Student: What surface of the target does this binder cover? The target is a putative phosphopantetheine-binding protein from Bacteroidota.

Its sequence is: MIDIKKWLLEKIAEETGLNTDEISCDEDFNNFDMDSLSIVSIAADLESVTNEDIDPTAFVEYNTINKFATWRAQQK

The 82-residue minibinder starts as: SNNMTPQERRIAERRARVKAKVPVVIKIKKAGRTDVKQVQDLAADVESFIAQVQAAPDTATNRRLIKHLKHILAYLKKILAQ

Predicted complex (target, then binder):
Amino acid sequence: MIDIKKWLLEKIAEETGLNTDEISCDEDFNNFDMDSLSIVSIAADLESVTNEDIDPTAFVEYNTINKFATWRAQQK
Amino acid sequence: SNNMTPQERRIAERRARVKAKVPVVIKIKKAGRTDVKQVQDLAADVESFIAQVQAAPDTATNRRLIKHLKHILAYLKKILAQ
């Protein structure tokens, strides 16, 4: 089982050029200047690591690292 | 220099058009109202766009764009296969 919060922090840092300590886990993904292209790509990467279907719509509905991680934990 | 080549400008403009269409497809899919033609048209456009960027200089920016476009294409094809 991967650490979803840590994984997302690292992926967002890679996509934005921010350091992980500059990324708030309660901030809307849209505030990081990530766009829809990045969101779909992150969802695809997460599918690869987890071997689970990850619909990009989940990143729109659970739009912060903390909300998304909580949603994932509740699905199990 | 701050100048963008004509090729870089065309790629940036096409990226912006794809960027605008992807949220629409995601929203329609979430609502359960997938428009097969709209998804087919976008998939064909993305496939063509990948070829365009592959023919451009091999830069870090272009490699990242190709990665994103390939993921988008895979997602669109997954929708069409349902």

Tutor: The binder's first and third helices cover a mostly helical patch around target Ser36, Leu37 and Val40, bordered by acidic residues such as Glu15, Asp35 and Asp55. Every complex here is modeled, and every binding outcome is predicted rather than measured.

Student: The first step changes binder lysine 30 to leucine and isoleucine 72 to threonine. What happens?

Tutor: Predicted affinity is much higher, and this becomes the running best. On the first helix, Leu30 keeps lysine's contact with target Thr57 and adds Val60, plausibly a good nonpolar match. On the third, Thr72 only grazes target Leu37 and Val40, where isoleucine rested. Leucine looks helpful, but the step doesn't separate the two changes.

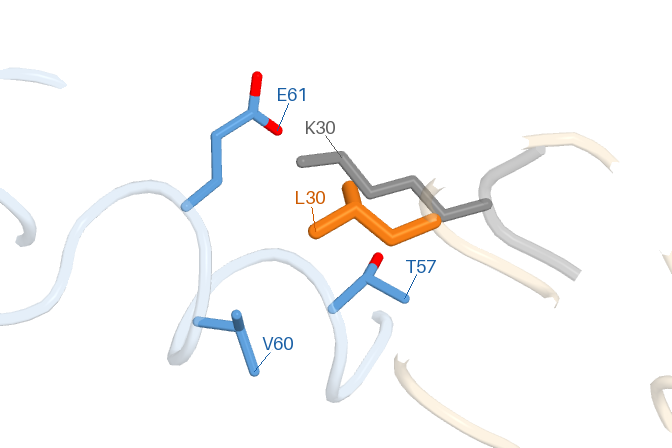
Lysine 30 to leucine near target Thr57, Val60 and Glu61, with the old side chain gray, the new orange and target residues blue. Here and below, any dashes link polar atoms that lie close in one sampled model; only those that persist from model to model count as bonds in the text.

Student: What about lysine 19 to alanine with threonine 72 to methionine?

Tutor: The pair is predicted to strengthen binding, and both are carried forward. Ala19, on the first helix, keeps the contact with target Asp35 and the backbone hydrogen bond to Ser36, and also touches Leu37. Met72 restores packing against target Leu37 and Val40. Either change may improve the fit around that leucine.

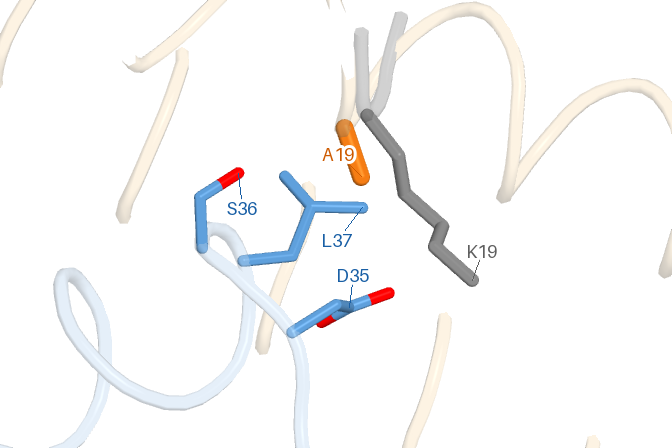
Lysine 19 to alanine beside target Asp35, Ser36 and Leu37.

Student: And histidine 68 to aspartate, on the third helix?

Tutor: Predicted affinity is lower. Histidine hydrogen-bonds to target Glu15 and Ser41 and leans against Leu37. Aspartate keeps only Ser41 and puts a negative charge near Glu15, so repulsion and lost packing are likely costs.

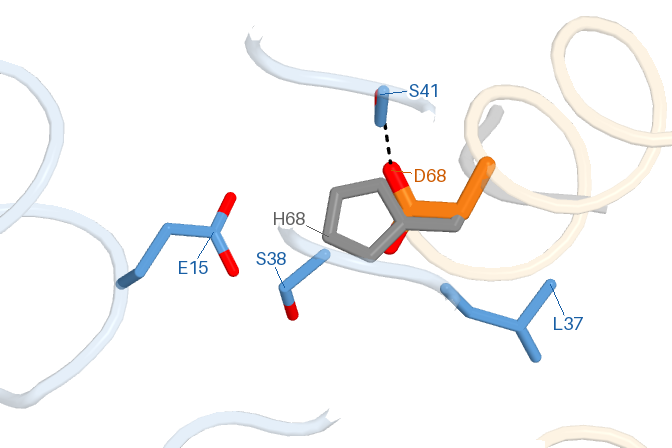
Histidine 68 to aspartate among target Glu15, Leu37 and Ser41.

Student: How does arginine 15 to histidine fare, on the first helix?

Tutor: Predicted affinity is about the same, so arginine stays. Its salt bridge to target Asp35 gives way to a hydrogen bond, and its contacts with Leu37 and Ser38 disappear. The contacts don't explain why this costs so little.

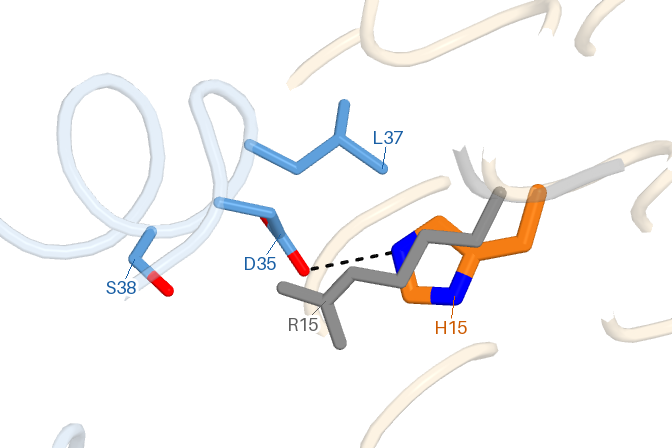
Arginine 15 to histidine near target Asp35, Leu37 and Ser38.

Student: What does alanine 19 to glycine do?

Tutor: It is predicted to weaken binding. The backbone hydrogen bond to target Ser36 survives, but packing against Asp35 and Leu37 goes with the methyl group. Glycine may also make the helix less stable.

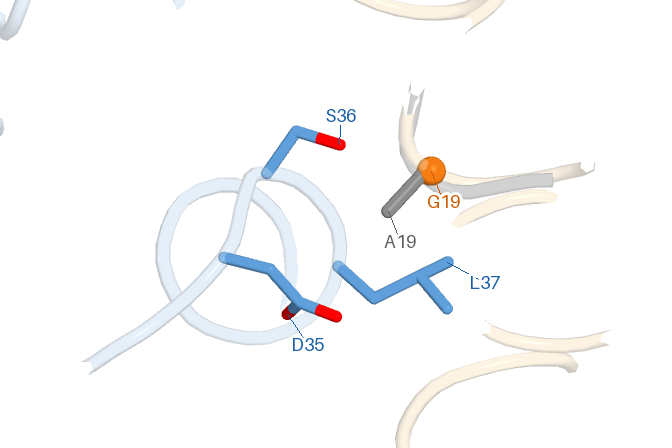
Alanine 19 to glycine beside target Asp35, Ser36 and Leu37.

Student: And alanine 19 to tyrosine with methionine 72 to phenylalanine?

Tutor: Together they are predicted to diminish binding sharply. Tyr19 retains alanine's contacts, but Phe72 loses target Val40, and binder Arg15 loses target Leu37 and Ser38. The rings may be too bulky here, though neither can be blamed alone.

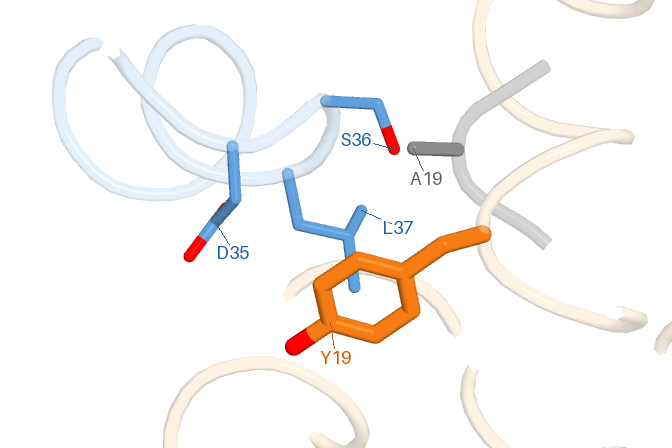
Alanine 19 to tyrosine beside target Asp35, Ser36 and Leu37.

Student: What follows from valine 22 to histidine?

Tutor: Predicted affinity is much lower. Valine, on the first helix, sits against target Ser36, whereas histidine finds no lasting partner. The site probably suits a compact side chain better than a polar ring.

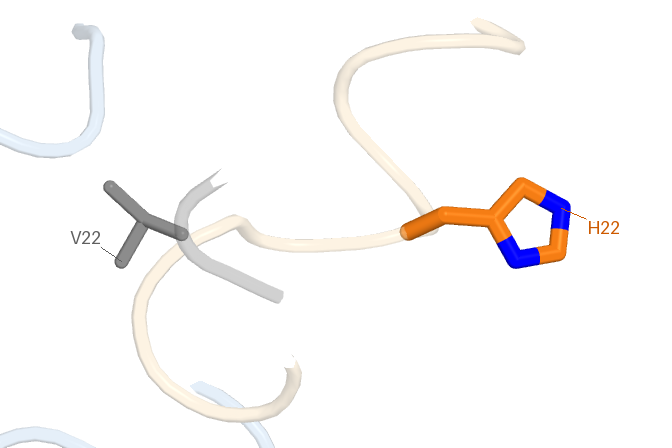
Valine 22 to histidine, with the old binder superimposed on the new pose.

Student: And next door, proline 23 to methionine?

Tutor: This is predicted to boost binding and becomes the running best. Proline only brushes target Ser36, while methionine settles against it, and binder Ile26 gains contact with target Pro56. Removing proline may also favor a regular helix.

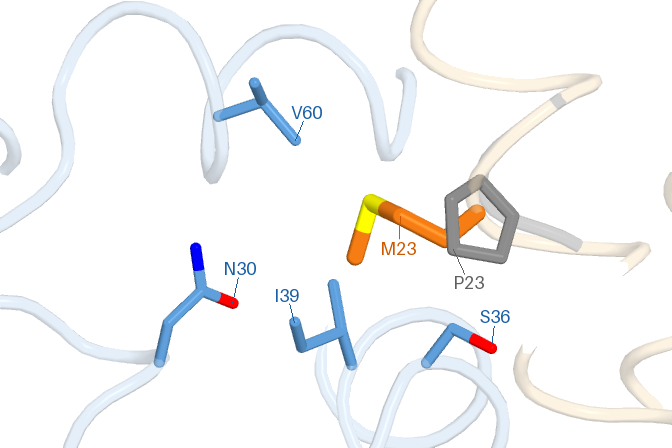
Proline 23 to methionine near target Asn30, Ser36, Ile39 and Val60.

Student: What about arginine 15 to tyrosine with histidine 68 to arginine?

Tutor: That step is predicted to weaken binding greatly. Tyr15 replaces the salt bridge to target Asp35 with a hydrogen bond. Arg68 leaves target Ser41 and forms a salt bridge with Glu15, while binder Arg64 loses its own to that glutamate. The new charge pair may therefore just displace an existing one.

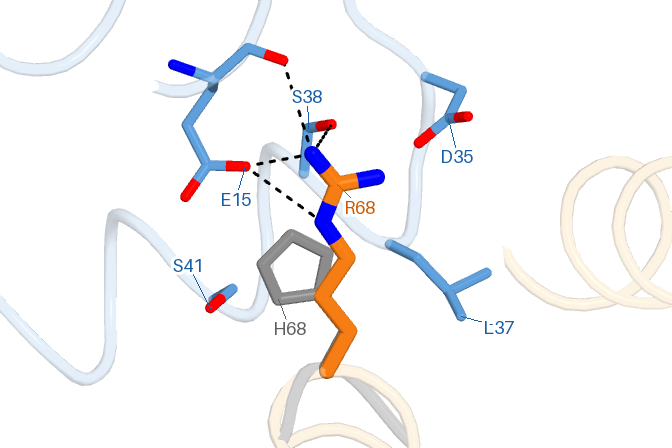
Histidine 68 to arginine among target Glu15, Leu37, Ser38 and Ser41.

Student: How about arginine 15 to glutamate with lysine 29 to arginine?

Tutor: Predicted affinity is lower. Glu15 of the binder faces target Asp35 with a like charge where there was a salt bridge. Farther along the first helix, Arg29 scarcely reaches target Asp55 and Thr57, giving up lysine's salt bridge and packing. Either loss could matter.

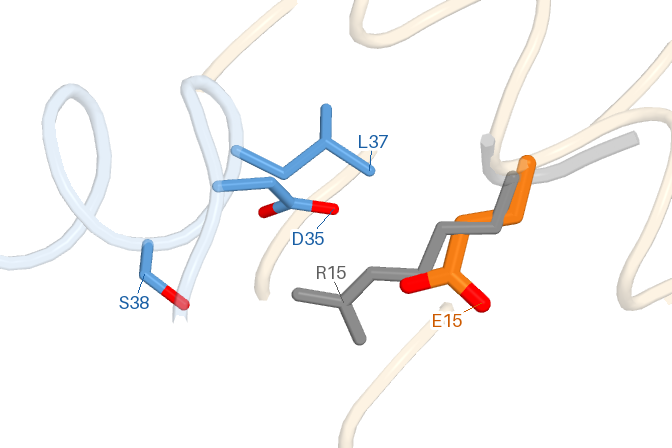
Arginine 15 to glutamate near target Asp35, Leu37 and Ser38.

Student: And methionine 72 to valine with tyrosine 75 to phenylalanine?

Tutor: Predicted binding is essentially unchanged, and neither is kept. Val72 still covers target Leu37 and Val40. Phe75, a turn along the third helix, keeps target Val40 and Pro56 but lacks the hydroxyl that bonds to Asp55, suggesting that bond is dispensable.

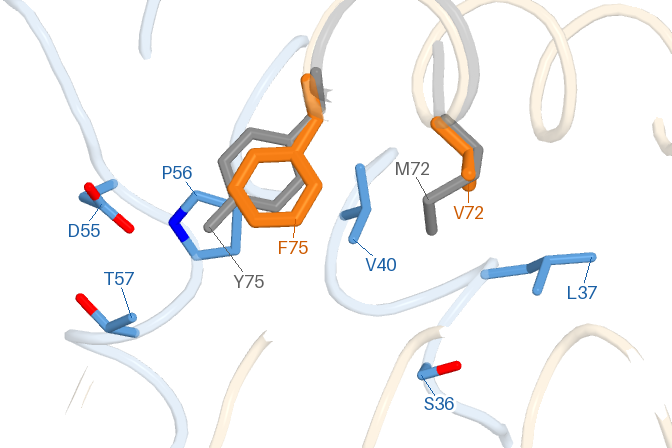
Tyrosine 75 to phenylalanine and methionine 72 to valine near target Leu37, Val40, Asp55 and Pro56.

Student: What happens with arginine 15 to glutamate and alanine 19 to threonine?

Tutor: They are predicted to diminish binding greatly. Glutamate again brings a negative charge to target Asp35. Thr19 keeps alanine's contacts and adds packing against target Ser36, but its branched shape may suit the helix poorly. Binder Lys67 also loses its salt bridge to target Asp45.

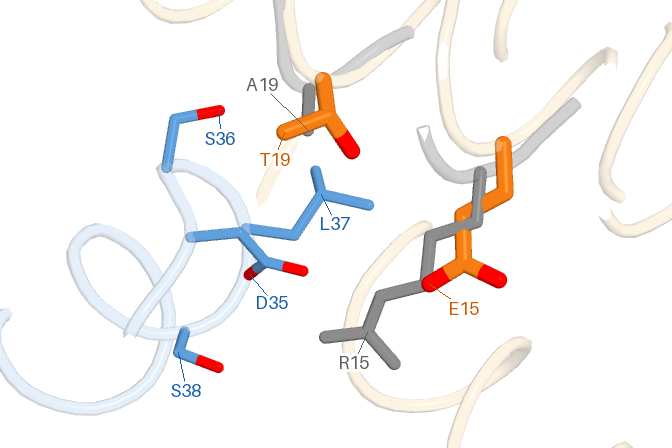
Alanine 19 to threonine and arginine 15 to glutamate beside target Asp35, Ser36, Leu37 and Ser38.

Student: And methionine 72 to threonine with tyrosine 75 to arginine?

Tutor: Predicted affinity holds about level, so the running best stands. Both positions lose target Val40, but Arg75 keeps target Pro56, forms salt bridges with Glu47 and Asp53, and hydrogen-bonds to the backbone of Ile54. These polar gains may offset the lost packing.

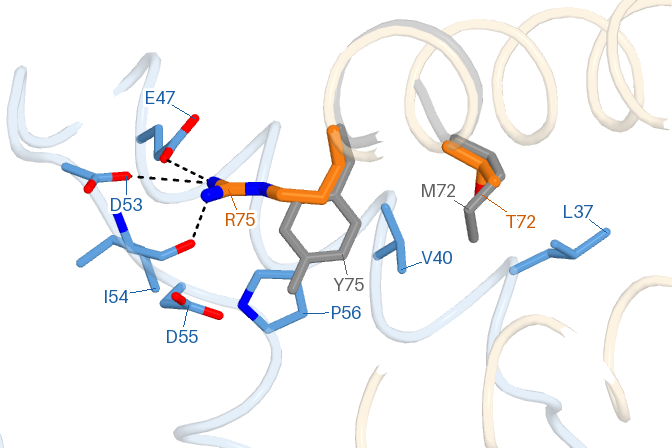
Tyrosine 75 to arginine and methionine 72 to threonine near target Leu37, Val40, Glu47 and Asp53.

Student: What about alanine 55 to glycine with methionine 72 to threonine?

Tutor: There is little difference in predicted binding, and neither is adopted. Binder position 55, on the second helix, has no stable target contact either way. Thr72 keeps target Leu37 and loses Val40, which suggests methionine isn't essential.

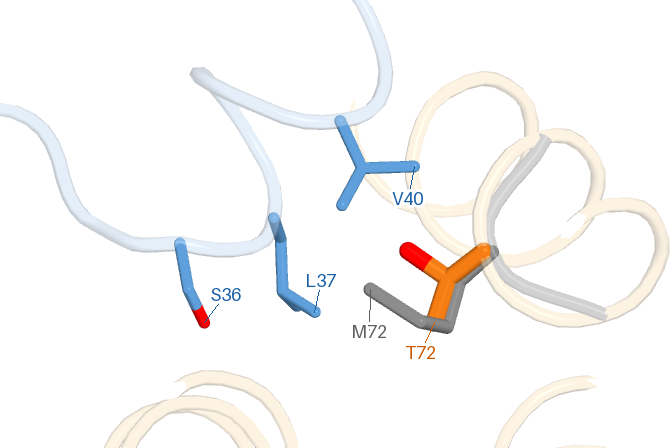
Methionine 72 to threonine near target Ser36, Leu37 and Val40.

Student: How do valine 22 to glutamine and tyrosine 75 to tryptophan fare?

Tutor: Predicted affinity is far lower. Valine contacts target Ser36, and tyrosine contacts target Val40, Asp55 and Pro56, but the variant cannot be placed reliably, so its contacts offer no explanation.

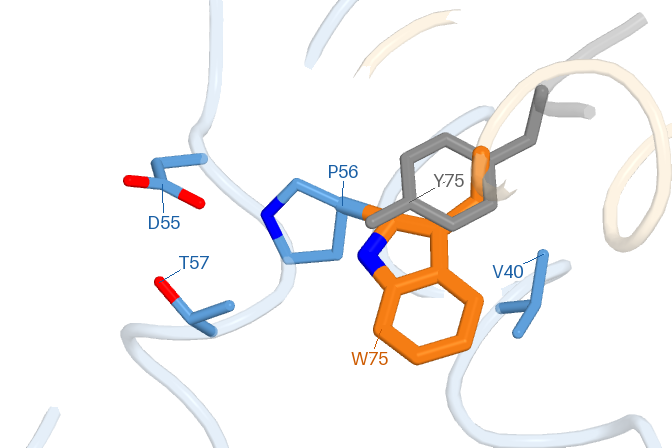
Tyrosine 75 to tryptophan with target Val40, Asp55, Pro56 and Thr57.

Student: And lysine 29 to glutamine with arginine 64 to asparagine?

Tutor: Predicted affinity is similar, leaving the running best in place. Gln29 gives up the salt bridge to target Asp55 and only skims Thr57. Asn64, on the third helix, loses target Glu14 and the salt bridge to Glu15. Perhaps water competes for these charges, making the bridges worth little.

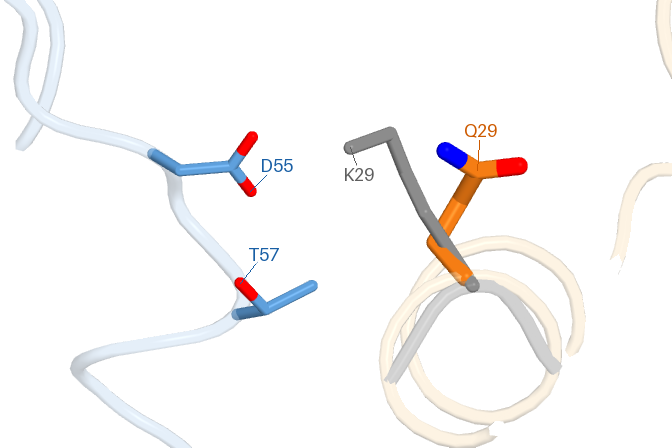
Lysine 29 to glutamine near target Asp55 and Thr57.

Student: Which design is best overall?

Tutor: The one carrying lysine 19 to alanine, proline 23 to methionine, lysine 30 to leucine and isoleucine 72 to methionine. Its predicted affinity is much higher than the starting design's, and its interface is modeled with confidence.

Its sequence is: SNNMTPQERRIAERRARVAAKVMVVIKIKLAGRTDVKQVQDLAADVESFIAQVQAAPDTATNRRLIKHLKHMLAYLKKILAQ

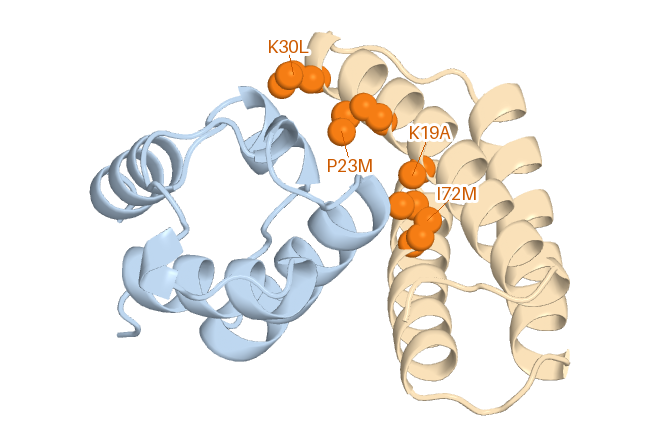
The final complex, with the target pale blue, the binder pale orange and side chains that differ from the start as orange spheres.

Student: So what does this target want from a binder?

Tutor: On the first helix, the predictions favor compact Ala19 and Val22, plus Met23, around target Ser36. They probably favor nonpolar Leu30 against target Val60, and accept arginine or histidine at position 15 facing target Asp35.

On the third helix, they favor His68 between target Glu15 and Ser41. Binder position 72, over target Leu37, accepts methionine, valine or threonine. Position 75, by target Pro56, takes tyrosine or, in the pairs tried, phenylalanine or arginine.

They disfavor glycine at binder position 19, histidine at 22, and acidic side chains facing target Glu15 or, probably, Asp35. Large rings at 19 and 72 together also look best avoided, as does Tyr15 paired with Arg68.